A minibinder against the Thoeris protein ThsB

The target is a ThsB TIR-like domain-containing protein from a Gammaproteobacteria bacterium. All structures and binding effects described here are computed, and none has been measured.

Target sequence: MRPAPYCLCAPVTEKAIENVRANGGAGAYKDTHPWYLAQEMLAQARSRDETLVVLFASGEPEEFGWWAEIEDIDVEAFHRGTWETRCAFSGLRPVAEIFRPLDSVALYPGVEQLRREAIEPVTQHRQYLNRTLLRPYAIAETPPYVGREETAPEGGPEDAPKSGIN

Starting design: MESEEEREEREARLVVLFLRESPDRFSTSEELVRALREYARRNGISAESVLRILKENPERFPRGMLRMVGDIIEILEEQLQ

The predicted pose of the binder on its target:
Amino acid sequence: MRPAPYCLCAPVTEKAIENVRANGGAGAYKDTHPWYLAQEMLAQARSRDETLVVLFASGEPEEFGWWAEIEDIDVEAFHRGTWETRCAFSGLRPVAEIFRPLDSVALYPGVEQLRREAIEPVTQHRQYLNRTLLRPYAIAETPPYVGREETAPEGGPEDAPKSGIN
Amino acid sequence: MESEEEREEREARLVVLFLRESPDRFSTSEELVRALREYARRNGISAESVLRILKENPERFPRGMLRMVGDIIEILEEQLQ
Repeated sequence: MRPAPYCLCAPVTEKAIENVRANGGAGAYKDTHPWYLAQEMLAQARSRDETLVVLFASGEPEEFGWWAEIEDIDVEAFHRGTWETRCAFSGLRPVAEIFRPLDSVALYPGVEQLRREAIEPVTQHRQYLNRTLLRPYAIAETPPYVGREETAPEGGPEDAPKSGIN
Repeated sequence: MESEEEREEREARLVVLFLRESPDRFSTSEELVRALREYARRNGISAESVLRILKENPERFPRGMLRMVGDIIEILEEQLQ
């Protein structure tokens, strides 16, 4: 299954990542902002038999250290108020050093900008991620290392042939 | 010259586009409605037109967004009393 052309980017604490690694490389990301666009992206990826991934940024300086596959995105809306987003993920894997800087990824330009570029290619514009644009989460072009020569997920047990034949 | 029918379609597209691309940046429905009204005002779309557009075009939104749209409608109705 190939990766979707766009991915998610989200900030995490170093402690949260340590806990995910200790628990088999899977977890859930929680946010009080609604991840409706991400939810739509997951649905589109599934309809195309593609994998949606998330890049996690942490530390000082804030850089990508880990990435994972999105399993589910649930947005619960409370009357006239607030949201709770739960983004389940698995298969936590390290990011190669050359792809650690936030500005190593280009942001998703949005539907309107893509439509404009299709009509007038000279209007093409690449904006790169930074700390401000990372929050609450960002959508970016999927890095080229996703879906190529996968390494074993960090914190996962050694794969036995039984149900884990891969 | 833009006909009334063309104007109504353009306005619906703009409102739907805003909500499909922008809601994830807001932490409350009140913030979202405030931003939607400002966006609409800058595009010459009255708050009453926004309300009508949302009520008349539910099929233009993903199912997962319909509760958000309903909440926006409730807030707008309250503000426009």

The 81-residue binder lays its first helix against the target's Pro34 to Glu40 segment. There, binder Asp24 hydrogen-bonds to the backbone of Tyr36 and Leu37 and to Tyr137, while binder Arg20 forms a salt bridge with Glu40. The second and fourth helices meet two target strands joined by a loop bearing His79 and Arg80. Each variant is built on the running best, initially this design, and compared with it.

1. The substitutions D24Y, S29D and M65W are predicted to weaken binding greatly and are dropped. Originally, binder Asp24 supplies its hydrogen bonds, Ser29 pairs backbones with target Gly81, and Met65 rests on target Tyr36. The variant cannot be placed reliably. Two bulky rings near Tyr36 may crowd the site, but no single change is isolated.

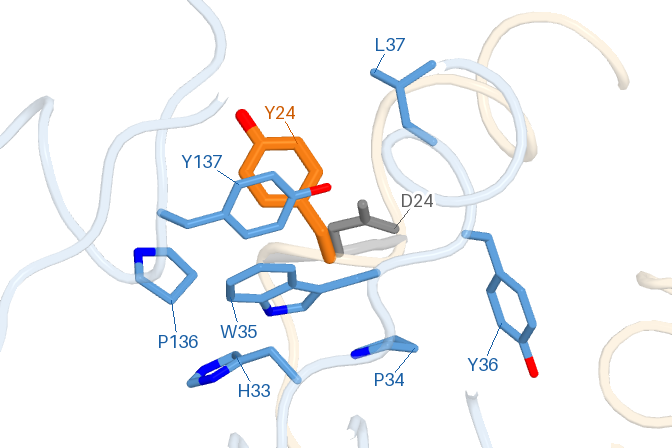
D24Y beside target Trp35, Tyr36, Leu37 and Tyr137, with the old side chain gray, the new one orange and target residues blue. In every panel, a dashed line is a polar contact in that particular model; a bond that most other predictions lack is treated as absent in the text.

2. With F26L, E30M and I75T, predicted binding is sharply reduced, and the starting design stays. Binder Phe26, in a loop, grazes target His33, Pro34 and Trp83, while Ile75 brushes target Arg80. Methionine cannot reproduce binder Glu30's salt bridge to Arg80, but without a dependable model of the variant, the cause remains open.

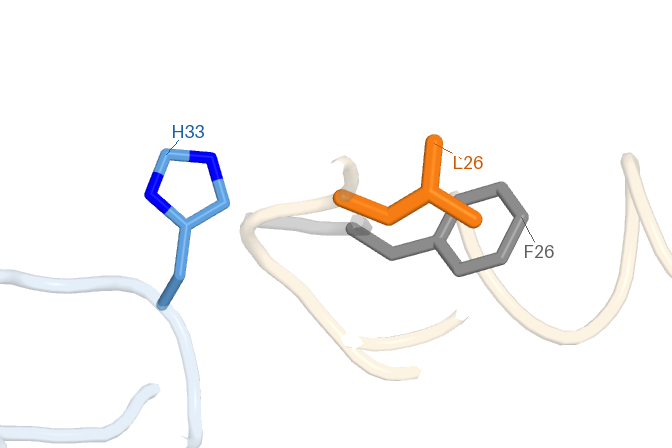
F26L with target His33.

3. R67E leaves predicted binding essentially unchanged and is not kept. This fourth-helix position still lies against target Ala77 but loses its hydrogen bond to that backbone, as expected when a donor becomes an acceptor. Binder Glu30's salt bridge to target Arg80 also disappears, so neither interaction seems essential.

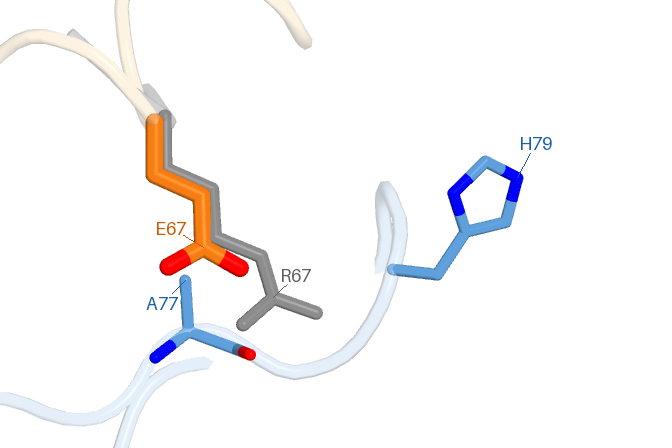
R67E with target Ala77 and His79.

4. The variant carrying L17M, E21F and S29Q is superior by the score and becomes the running best. Binder Phe21 gives up the glutamate's hydrogen bond to the target Val111 backbone but lies against both Val111 and Leu37, a good setting for a nonpolar ring. Binder Gln29 retains the backbone pairing with target Gly81, and its longer side chain reaches Trp83 and the Phe78 backbone. Position 17 has no lasting contact either way. The additions plausibly outweigh contacts lost by binder Arg25 and Arg67, though the credit cannot be divided.

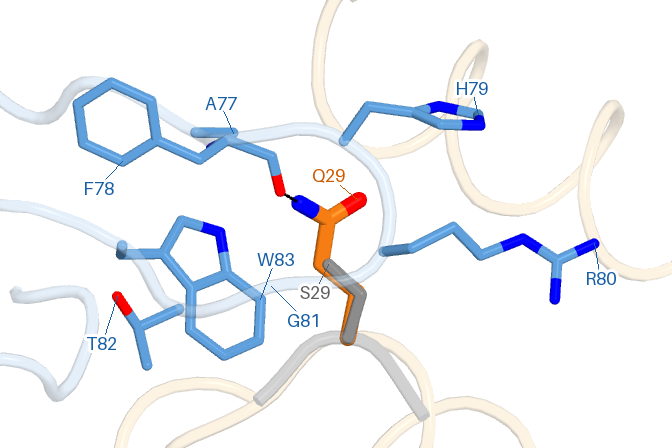
S29Q with target Phe78, Gly81 and Trp83.

5. Together, R13Q, F21V and E78W make little difference to predicted binding and are set aside. Binder position 13 stays clear of the target. Val21 remains on nonpolar surface, exchanging target Leu37 for Leu114 while retaining Val111. Trp78 forfeits the salt bridge to target Arg80, and binder Gln29 trades its Phe78 hydrogen bond for contact with Gly81. These losses are either minor or offset.

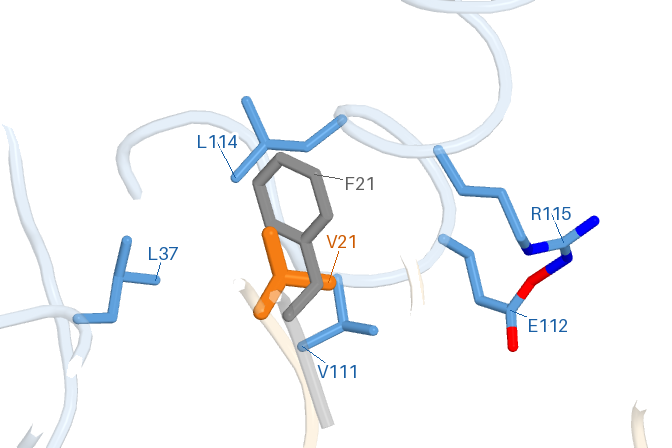
F21V with target Leu37, Val111 and Leu114.

6. P23A is predicted to strengthen binding and is carried forward. Binder Pro23 now only skims target Pro34 and Tyr36, and alanine skims Pro34 alone, but neighboring binder Asp24 gains close contact with Tyr36. Replacing the rigid proline may let this end of the first helix settle more snugly.

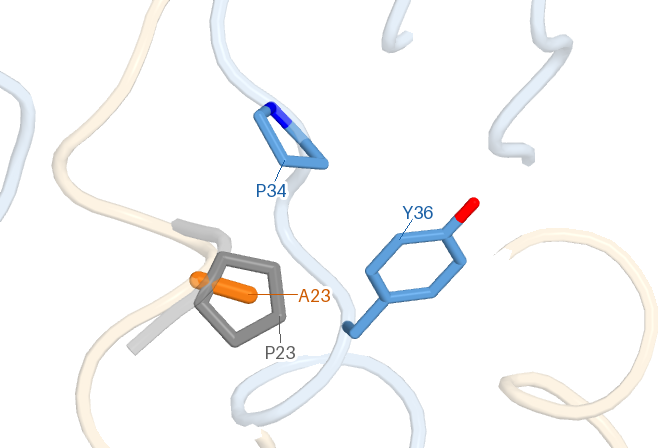
P23A with target Pro34 and Tyr36.

7. On its own, F26L is predicted to diminish binding, so phenylalanine stays. Both side chains make only glancing contact with target His33, Pro34 and Trp83, leaving the result unexplained by the interface. The ring might help shape the binder's own loop.

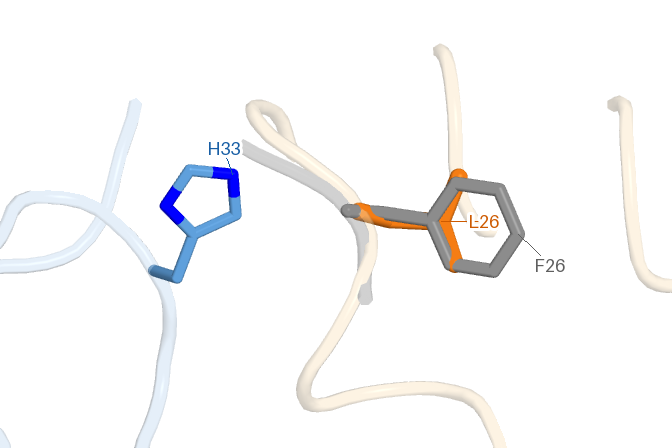
F26L with target His33.

8. Combining R20H, F21V and I75K gives a variant far inferior by the score, which is discarded. In the running best, binder Arg20 pairs with target Glu40, Phe21 covers Leu37 and Leu114, and Ile75 leans on Arg80. No trustworthy arrangement emerges for the variant. Since Val21 was tolerated in variant 5, suspicion falls more on the short, mostly neutral histidine and on a lysine placed near a positive charge.

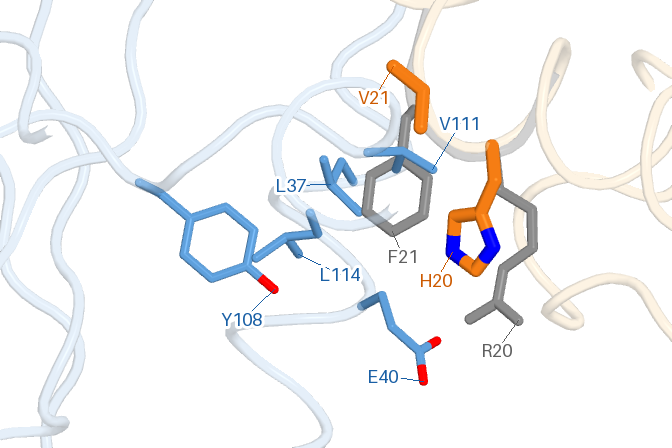
F21V and R20H with target Leu37, Glu40, Val111 and Leu114.

9. Predicted binding is improved by F18Y, S22Q and S27G, and all three enter the running best. Where binder Ser22 only brushed target Val111, Gln22 lies along Arg115 and hydrogen-bonds to the backbone of Leu114 and Arg115. Its long, neutral amide suits the backbone groups of this target helix. Binder Tyr18 adds a faint touch on target Glu117, and Gly27 exchanges serine's firm contact with His33 for several light ones. Gln22 is the likeliest contributor, although it is not tested alone.

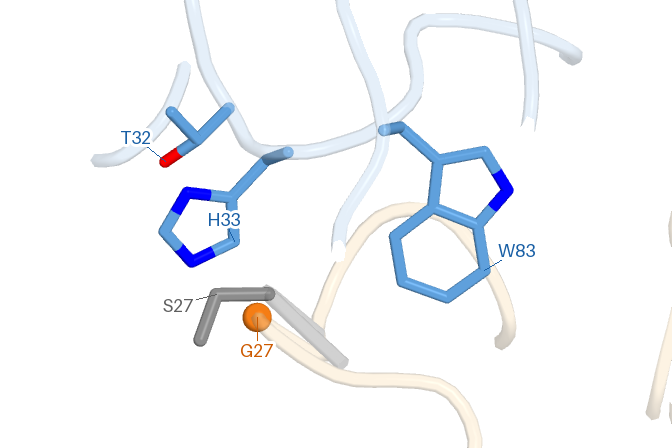
S27G with target Thr32, His33 and Trp83.

10. D24E, D71I and I75K are predicted to diminish binding severely and are rejected. Binder Glu24 keeps its charge and the bond to target Tyr137, and even gains bonds to Arg115 and the His33 backbone. Yet it loses the backbone bonds to Tyr36 and Leu37, suggesting that one extra methylene overshoots that site. Binder Ile71 cannot keep aspartate's hydrogen bond to target His79, and both Lys75 and Glu78 lose hold of target Arg80. Any of these losses could matter.

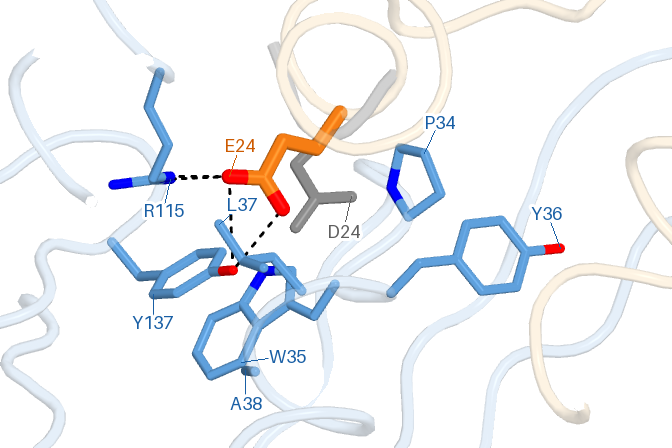
D24E with target Tyr36, Leu37, Arg115 and Tyr137.

11. The variant with D24Q, G64K and E78Q is far inferior by the score and goes no further. Binder Gln24 merely touches target Tyr137, with all the aspartate's hydrogen bonds gone. Lys64, like the glycine before it, has only marginal contact. Gln78 loses the salt bridge to target Arg80, and binder Gln22, Gln29 and Ile75 also shed contacts. Variant 5 tolerated losing that bridge, which points toward position 24.

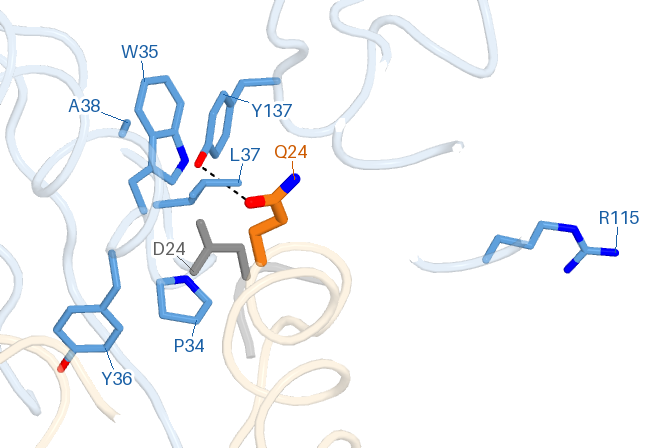
D24Q with target Trp35, Tyr36, Leu37 and Tyr137.

12. After R67M, predicted binding is about the same, and the running best stands. Binder Arg67 by now only grazes target Ala77, and methionine makes no persistent contact. As in variant 3, this position appears peripheral.

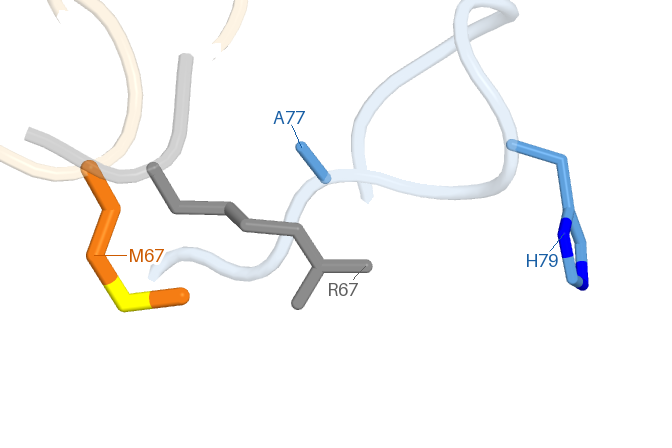
R67M with target Ala77 and His79.

13. R25L, F26W and L32R are predicted to weaken binding greatly and are not adopted. Binder Arg25 and Phe26 touch the target lightly, whereas Leu32 in the second helix sits against target Trp83. The variant's placement is too uncertain to assign contacts. A charge at nonpolar position 32 or a larger ring in the loop could each be disruptive.

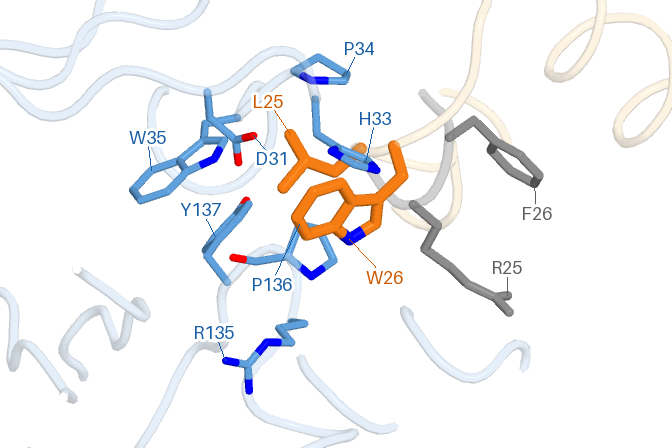
R25L and F26W, with the variant laid onto the earlier design's pose, near target His33, Pro34, Arg135 and Pro136.

14. Predicted binding is heavily reduced with R20E, Q22R and L32F, so none is retained. Binder Glu20 replaces the salt bridge to target Glu40 with a like charge. Arg22 keeps the bond to the target Arg115 backbone but loses the one to Leu114, and lies against two target arginines. Phe32 engages target Trp83 less than leucine does, and binder Asp24 loses close contact with Tyr36. Charge repulsion may well outweigh the contacts gained by binder Phe21 and Arg25.

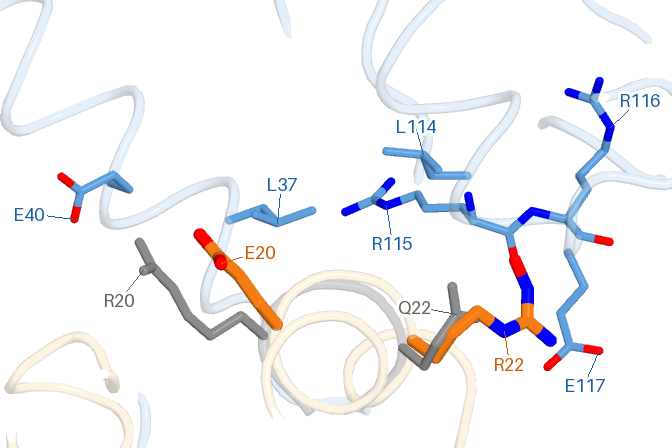
Q22R and R20E with target Glu40, Leu114, Arg115 and Arg116.

15. Q22F, D24N and Q29E yield a variant far inferior by the score, leaving the running best in place. Binder Phe22 meets target Val111 and Leu114 but cannot make glutamine's hydrogen bonds. Asn24, although aspartate's size, retains only a contact with target Tyr137, hinting that charge matters as well as length. Glu29 still meets target Gly81 and Trp83 but lacks the donor for the Phe78 backbone. The binder shifts, and its Leu32, Ile75 and Glu78 disengage.

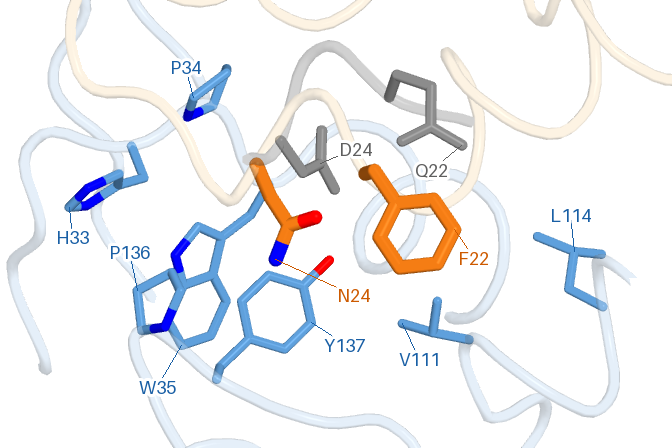
D24N and Q22F with target Pro34, Trp35, Val111, Leu114 and Tyr137.

The best design overall is variant 9, which carries L17M, F18Y, E21F, S22Q, P23A, S27G and S29Q. Its interface is modelled with confidence, and its predicted binding is greatly improved over the start.

Final design: MESEEEREEREARLVVMYLRFQADRFGTQEELVRALREYARRNGISAESVLRILKENPERFPRGMLRMVGDIIEILEEQLQ

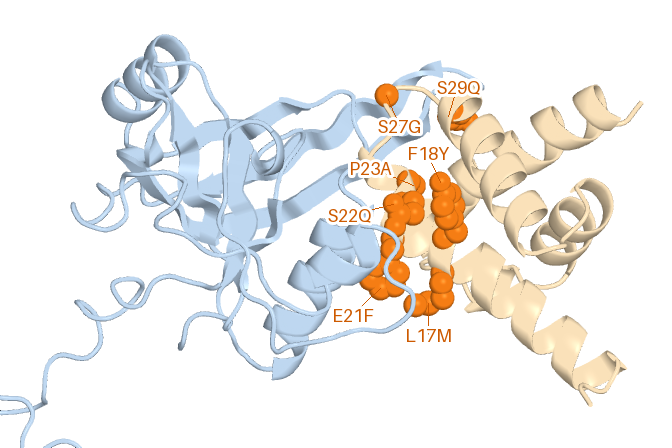
The whole final complex, with the target pale blue, the binder pale orange and side chains that differ from the start as orange spheres.

Against this target, the predictions favor a short, negatively charged side chain at binder position 24, where aspartate accepts hydrogen bonds from the backbone of target Tyr36 and Leu37. Every replacement fares much worse, although always alongside other substitutions. Nearby, they favor Arg20 opposite target Glu40, a nonpolar residue at 21 against Leu37 and Leu114, alanine rather than proline at 23, and phenylalanine rather than leucine at 26.

The best model also uses glutamines at binder positions 22 and 29 to reach target backbone. Nonpolar binder Leu32, Met65 and Met68 cover target Tyr36 and Trp83, while Asp71 bonds to His79 and Ile75 rests on Arg80. Binder position 67 tolerates change, and Glu78's salt bridge appears dispensable. The predictions argue against lengthening or neutralizing Asp24, replacing Leu32, and placing like charges opposite target Glu40, Arg80 or Arg115.